The target was a BolA family transcriptional regulator from Pseudomonadota.

Target sequence: MSDLKYIILDKIKQNIVCENVEVNNKSHLHQHHAQSPKNNNSHFEVIISSAELKKLKIVDAHKKIYTILNEEMKNIIHSLEIKIN

Starting nanobody, numbered sequentially along the chain: QVQLVESGGGLVQPGGSLRLSCAASGRGFSKYWMNWVRQPPGKGLEWVSGIDRYGKLTVYADSVEGRFTIIRDNDKKMVYLQMTSLKTEDTAVYYCAKDKDPFGLELDGFDSEGQGTQVTVSS

Predicted complex (target, then binder):
């Protein structure tokens, strides 16, 4: 699997009105050892500026992003950090 | 279906640390986001922190971010709140709560019947 950050970015842009969005793959910063052939798609940071999200309570804004990424959260992502500016 | 029992509260000085525990029993614990909420003296409920069902995403109220850490252990059916740099404003009864709505947090629908655990931060 290629870098999941592009899928994450596309899904967010398709479902949330954003003034700016950045997705960072941080997986290699959390590894002790040479990885097996499996993807390095475990740790991501989403930094987003969105008037739509700012109208929500912070937990509801986080849940909106979480629901958009439900399959990735279930099957691939081990840790997600969200910063809403 | 999920029964929640809070513990670990106590009296602590400002700047101190405390770890709260929430023991769950019953079925379906791992299906829910879990939260800590608190009730300061003479005030309504205030949401503190939440964690998704897998423990992969954490969210904090601005007033506690950087000082508190929410953790869950689905195998042991436990939720924890590690509190550091405690302030007198953190004085409250703390409750753990499951999220009734997988798409939203509803404090008005908070159904935890636990006694909560008292945290008192006082010099």
């Amino acid at each position: 699997m290629s870098d999941l950050k592009y899928i994450i970015l596309d899904k967010i842009k398709q479902n949330i009105v954003c003034e700016n969005v950045e997705v960072n793959n941080k997986s290699h910063l959390h590894q002790h050892h040479a990885q097996s052939p499996k993807n390095n798609n475990s740790h991501f940071e989403v930094i987003i500026s969105s008037a739509e999200l700012k109208k929500l309570k912070i937990v509801d804004a986080h849940k909106k992003i979480y629901t958009i990424l439900n399959e990735e959260m279930k099957n691939i992502i081990h840790s997600l950090e969200i910063k809403i500016n | 279906q999920v029964q929640l029992v809070e513990s670990g509260g106590g009296l602590v000085q400002p700047g101190g640390s405390l770890r709260l525990s929430c023991a769950a029993s019953g079925r379906g614990f791992s299906k829910y986001w879990m939260n800590w909420v608190r009730q300061p003296p003479g005030k309504g409920l205030e949401w503190v922190s939440g964690i998704d069902r897998y423990g992969k995403l954490t969210v904090y109220a601005d007033s506690v971010e950087g000082r508190f850490t929410i953790i869950r252990d689905n195998d042991k059916k436990m939720v924890y709140l590690q509190m550091t740099s405690l302030k007198t404003e953190d004085t409250a009864v703390y409750y753990c709560a499951k999220d009734k709505d997988p798409f939203g947090l509803e404090l008005d629908g908070f159904d935890s019947e636990g006694q909560g655990t008292q945290v008192t931060v006082s010099s």

All structures, and all gains or losses in binding, were computed rather than measured.

## Step 1: positions 99 and 103

Replacing D with S at binder position 99 and F with Y at position 103 was predicted to diminish binding sharply. In the starting design, which served as the parent, D99 formed a salt bridge with target K63, while F103 only grazed target T67. The variant could not be placed reliably on the target. Loss of the charge pair was a plausible cause, though the two replacements were not separated.

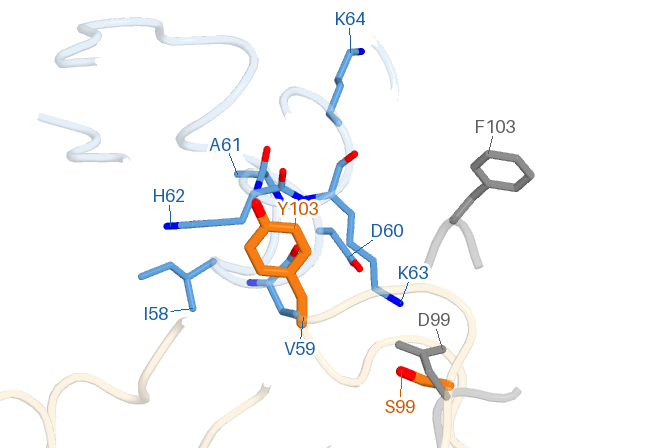
D to S at 99 and F to Y at 103, overlaid on the parent's pose, with old side chains gray, new ones orange and target residues I58 to K64 blue. The close-ups each come from a single predicted structure, whose polar contacts are dashed; some don't hold up in repeat predictions, and the text doesn't count them.

## Step 2: position 108

D to S at position 108 left predicted affinity about the same, and the parent was retained. Neither side chain made a lasting contact with the target, which fitted the indifference to losing this charge.

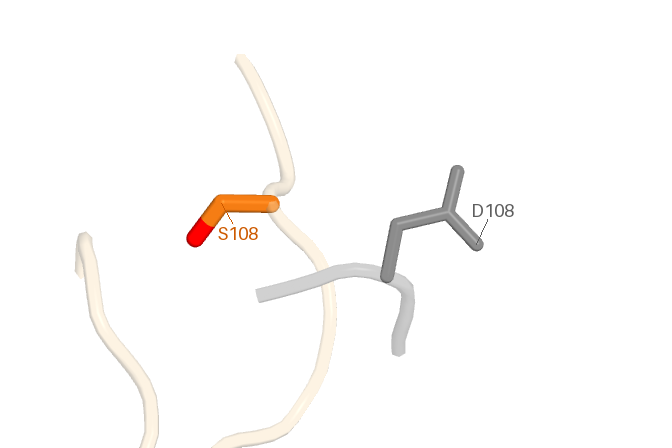
D to S at 108, with the parent overlaid on the new pose and no target residue near enough to draw.

## Step 3: position 59

Predicted affinity fell steeply with V to S at position 59. The binder's valine had rested against I58 and H62 in a target helix. Serine is smaller and polar, so it probably covered this patch poorly, and no dependable binding mode emerged.

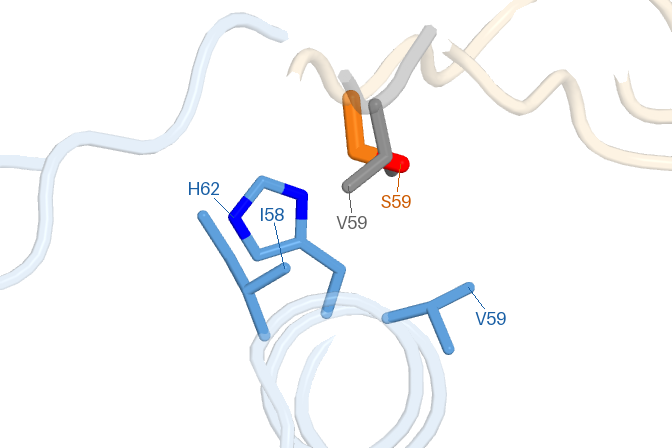
V to S at binder position 59, beside target I58, V59 and H62.

## Step 4: position 99

On its own, D to G at position 99 was expected to reduce affinity greatly. Glycine left no carboxylate to pair with target K63, and the binder's placement became uncertain. This suggested that the salt bridge mattered, although added backbone flexibility could also have contributed.

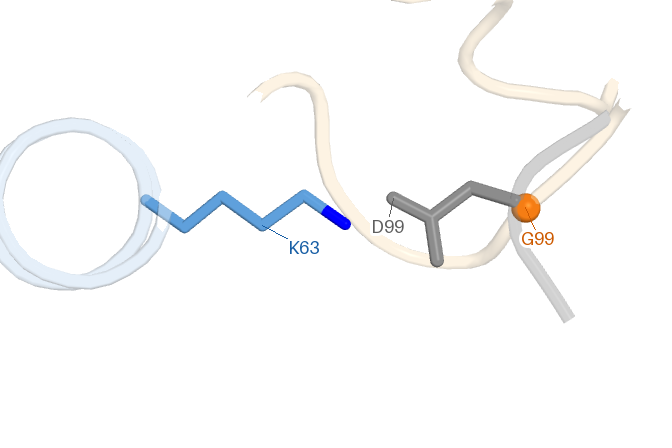
D to G at 99, overlaid on the parent's pose, with target K63.

## Step 5: positions 59 and 99

V to Y at position 59, combined with D to E at position 99, brought a large fall in predicted affinity. The modelled complex was unreliable. Tyrosine may have crowded target I58 and H62, where valine had fitted, or the longer glutamate may have held its charge badly for target K63.

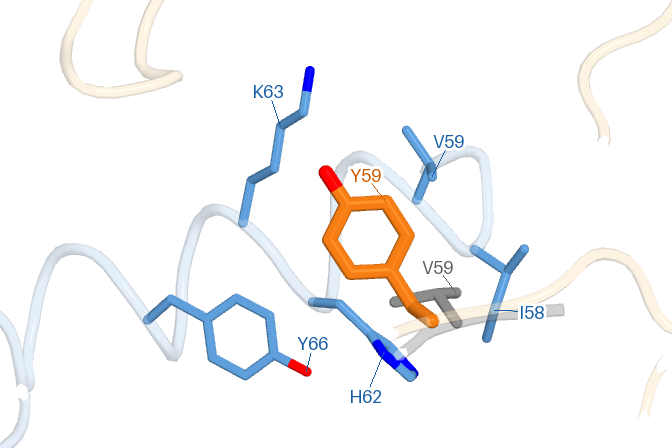
V to Y at binder position 59, with target I58, V59, H62, K63 and Y66.

## Step 6: positions 52 and 99

Together, D to E at position 52 and D to I at position 99 were predicted to diminish binding severely. D52 had lain against target Y66 and hydrogen-bonded to it, an interaction sensitive to side-chain length. Isoleucine, meanwhile, offered no charge to target K63. Either could explain why no convincing complex was obtained.

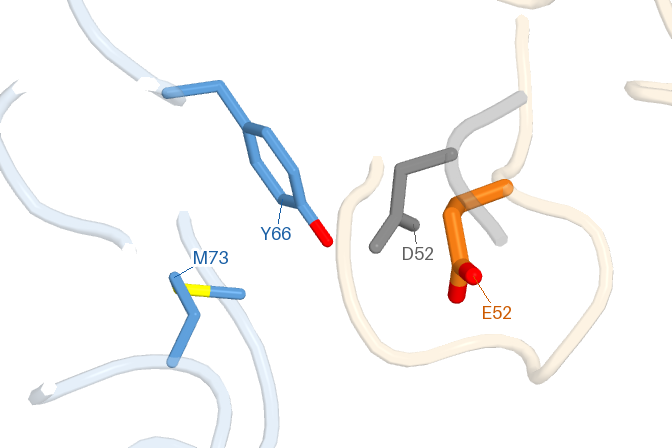
D to E at 52, near target Y66 and M73.

## Step 7: positions 57 and 99

With L to I at position 57 and D to E at position 99, predicted affinity fell far below the parent's. L57 had nestled among target H62, Y66, L80 and I82. Both replacements preserved chemical character but altered shape, so the loss of a well-defined pose suggested a strict geometric requirement at one or both sites.

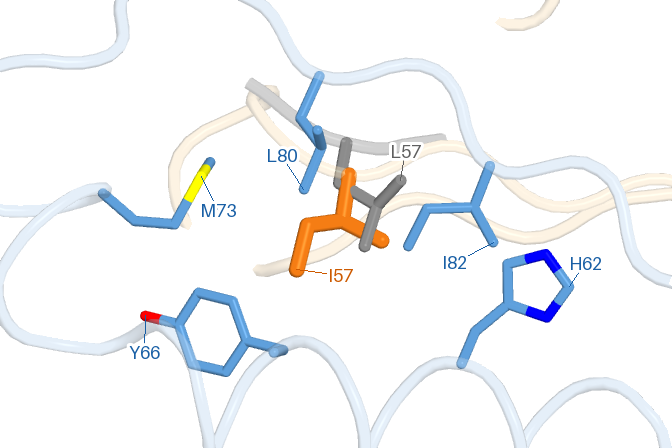
L to I at 57, among target H62, Y66, M73, L80 and I82.

## Step 8: position 59

V to T at position 59 was expected to reduce affinity drastically. Threonine nearly matches valine in shape but swaps a methyl for a hydroxyl, and even this left the docking doubtful. The patch at target I58 and H62 therefore seemed to need a nonpolar partner.

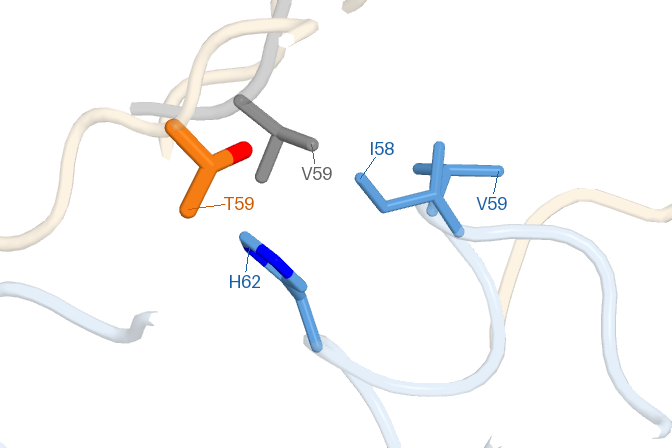
V to T at binder position 59, facing target I58, V59 and H62.

## Step 9: position 56

A steep fall in predicted affinity followed K to F at position 56. The lysine had hydrogen-bonded to the backbone of target M73 and I77 while lying along those residues and H78, and its own backbone bonded to that of target L80. A phenyl ring cannot donate such side-chain hydrogen bonds, perhaps explaining why the variant found no clear placement.

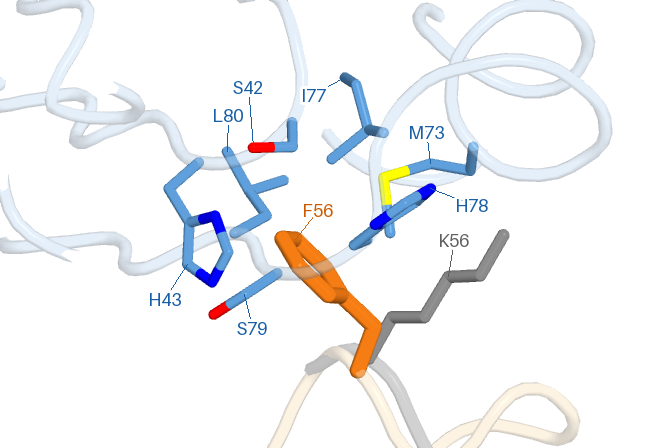
K to F at 56, overlaid on the parent's pose, with target S42, H43, M73 and I77 to L80.

## Step 10: position 102

P to K at position 102 made little difference to predicted affinity. Proline had made no persistent contact, and lysine merely brushed target K63. Binder G104 gained a backbone hydrogen bond to target D60, but with no evident net benefit the replacement was not kept.

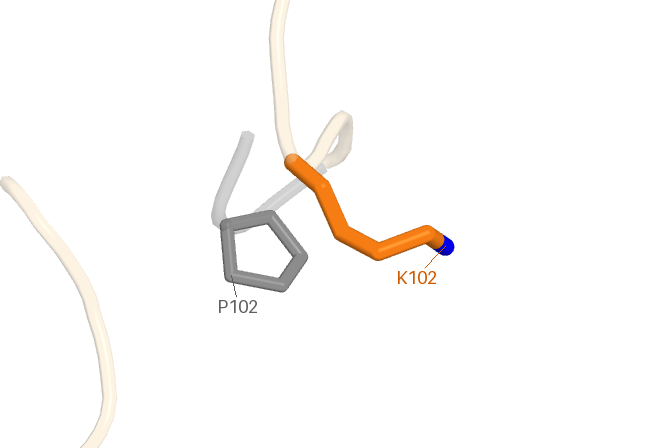
P to K at 102, with no target residue close enough to show.

## Step 11: positions 53 and 56

R to F at position 53 and K to S at position 56 were jointly predicted to diminish binding greatly. R53 had only skimmed target Y66, whereas K56 had reached the backbone of target M73 and I77. Serine was probably too short to do likewise, but with paired replacements and no trustworthy structure, the cause stayed open.

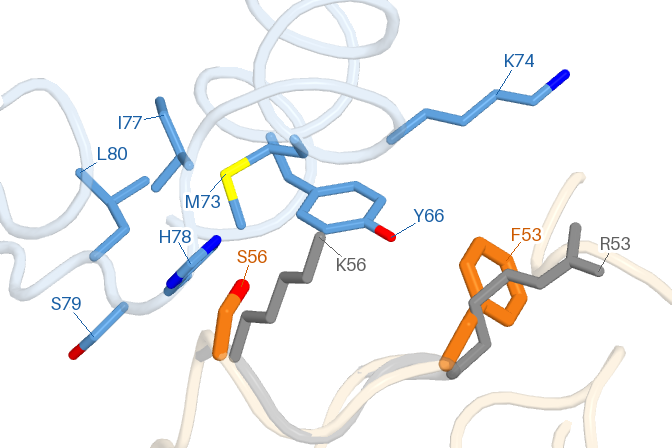
R to F at 53 and K to S at 56, overlaid on the parent's pose, with target Y66, M73, K74 and I77 to L80.

## Step 12: position 33

Predicted affinity fell heavily with W to I at position 33. The broad indole ring had pressed against target K63 and Y66. Isoleucine remained hydrophobic but probably lacked the surface to span both, and the model gave no secure pose.

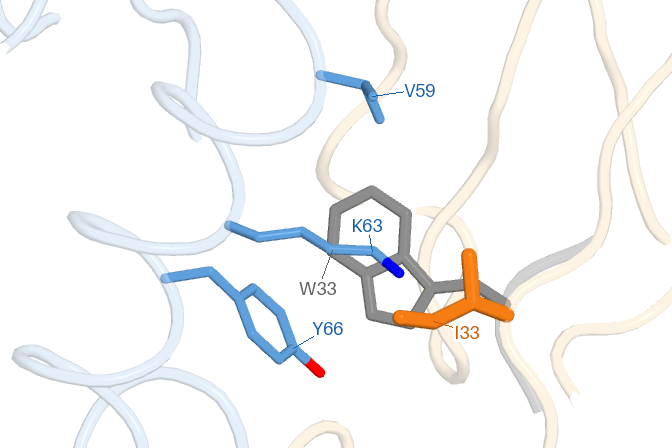
W to I at 33, overlaid on the parent's pose, with target V59, K63 and Y66.

## Step 13: position 56

K to Y at position 56 was expected to reduce affinity by a wide margin. As with phenylalanine, the binding mode was unresolved. A hydroxyl on a rigid ring apparently could not stand in for lysine's flexible, charged tip at the backbone of target M73 and I77.

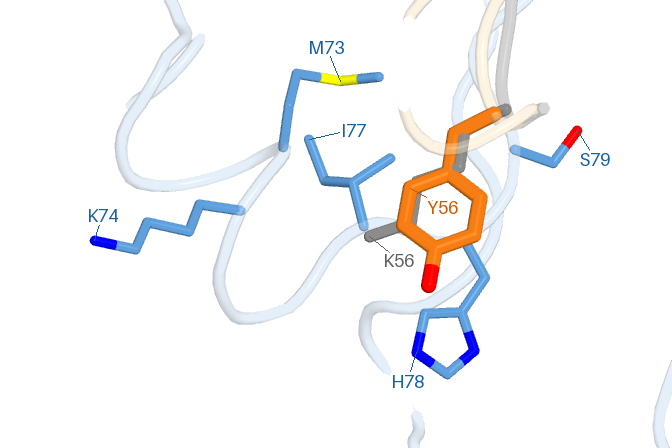
K to Y at 56, near target M73, K74, I77, H78 and S79.

## Step 14: position 107

L to P at position 107 was predicted to boost binding, and this variant became the parent. Neither residue touched the target consistently, so direct contacts did not explain the gain. Proline restricts the backbone and may have steadied the binder's long third antigen-binding loop, CDR3.

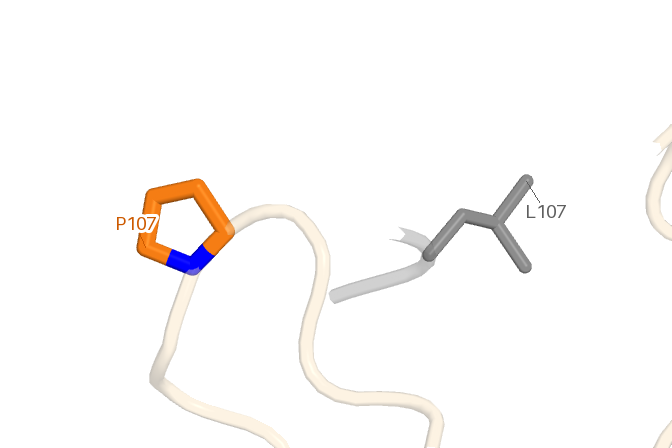
L to P at 107, with the earlier binder overlaid on the new pose and no target residue within drawing range.

## Step 15: position 59

Relative to the new parent, V to W at position 59 made predicted affinity fall sharply. The binder's valine had sat against target I58, V59 and H62. Tryptophan yielded no credible docking, presumably because it was too bulky for that space.

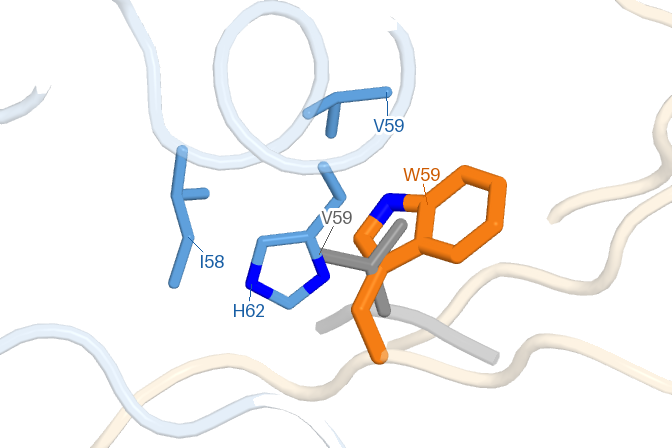
V to W at binder position 59, next to target I58, V59 and H62.

## Step 16: positions 33 and 59

The pairing of W to Q at position 33 with V to I at position 59 was expected to reduce affinity severely. Glutamine removed the aromatic surface against target K63 and Y66, while isoleucine added bulk near target I58 and H62. The complex was poorly defined, and whether isoleucine alone would have been tolerated remained unknown.

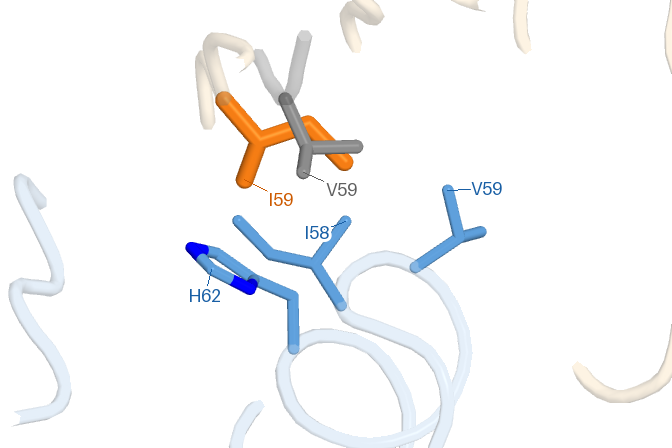
V to I at binder position 59, with target I58, V59 and H62.

## Step 17: positions 52 and 99

D to V at position 52 plus D to E at position 99 produced a major fall in predicted affinity. Valine's side chain could not hydrogen-bond to target Y66, and no reliable pose was found. Glutamate may also have paired poorly with target K63, but it was never tested alone.

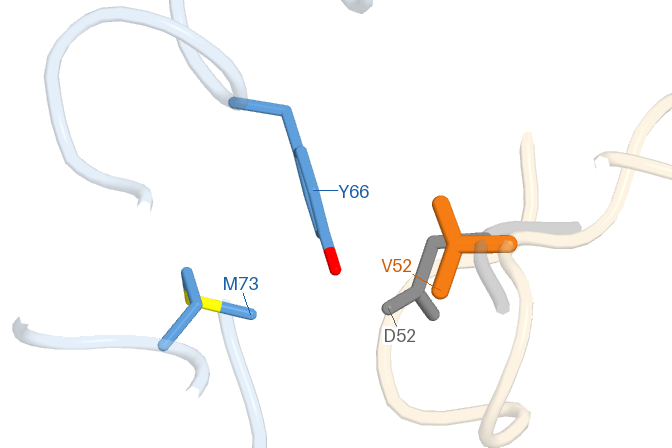
D to V at 52, beside target Y66 and M73.

## Step 18: positions 103 and 110

F to G at position 103 and F to W at position 110 were expected to enhance affinity, and both joined P107 in the parent. F103 had lightly touched target T67, G103 just reached target Y66, and neither residue at 110 held a stable contact. Elsewhere, binder D108 now lay against target K57, though also near the like charge of target D60. The loop may have settled differently, but neither replacement could be credited alone.

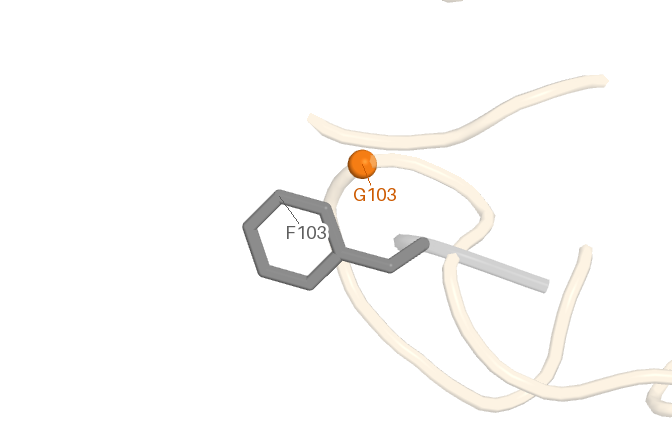
F to G at 103, with the earlier binder overlaid on the new pose and no target residue near enough to appear.

## Step 19: positions 53 and 108

Predicted affinity held roughly level with R to P at position 53 and D to S at position 108, so the parent stayed. P53 rested on target Y66, which arginine had only grazed. S108 gave up the packing and salt bridge with target K57, but replaced the like-charge approach to target D60 with hydrogen bonding. These gains and losses may have cancelled.

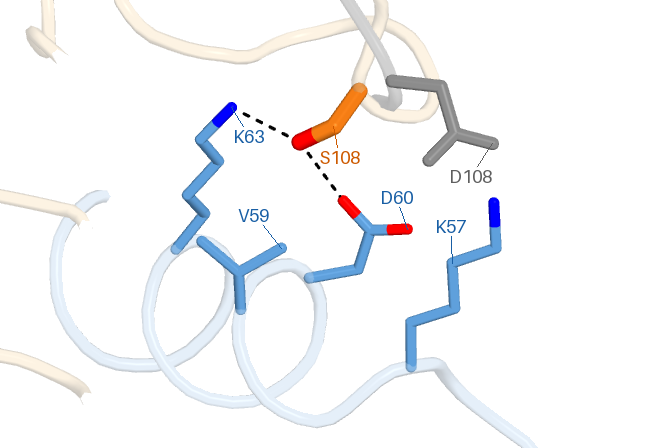
D to S at 108, with target K57, V59, D60 and K63.

## What the predictions favored

The best design came from step 18 and carried G103, P107 and W110. Its predicted affinity was far above that of the start, and its interface was modelled with moderate confidence.

Final sequence: QVQLVESGGGLVQPGGSLRLSCAASGRGFSKYWMNWVRQPPGKGLEWVSGIDRYGKLTVYADSVEGRFTIIRDNDKKMVYLQMTSLKTEDTAVYYCAKDKDPGGLEPDGWDSEGQGTQVTVSS

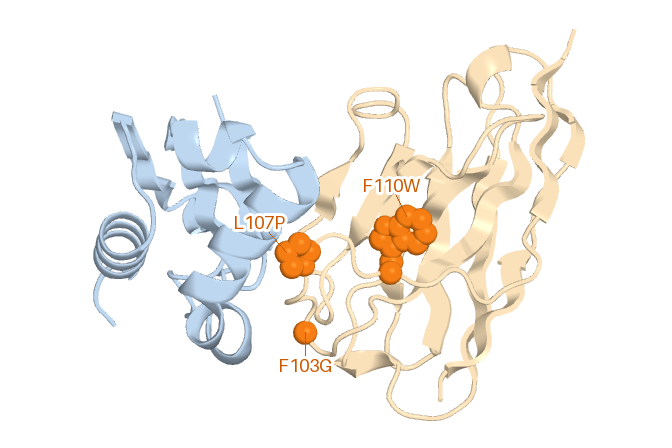
The final complex, with the target pale blue, the binder pale orange and side chains that differ from the start as orange spheres.

The predictions favored closely fitted nonpolar side chains over the target's helical surface. Binder W33 supplied a broad aromatic face for target K63 and Y66, and binder L57 sat among target H62, Y66, L80 and I82. Position 59 was best served by a small hydrophobic valine, since polar residues and bulky tryptophan sharply lowered predicted affinity. Binder W47, on target I58 and V59, and binder Y54, on target K74, also lined the interface but were never varied.

The preferred polar partners were lysine at 56 for the backbone of target M73 and I77, aspartate at 99 for target K63 and, less certainly, aspartate at 52 for target Y66. Positions 52 and 57 were changed only alongside 99, so their own tolerances remained unsettled.

The predicted gains came from CDR3 positions that initially made little or no contact. In the final model, that loop placed L105 on target T67, P107 on target D60 and D108 in a salt bridge with target K57. Overall, the predictions favored varying this loop's periphery while avoiding aromatic rings at 56, polarity or large rings at 59, and the loss of W33 or D99.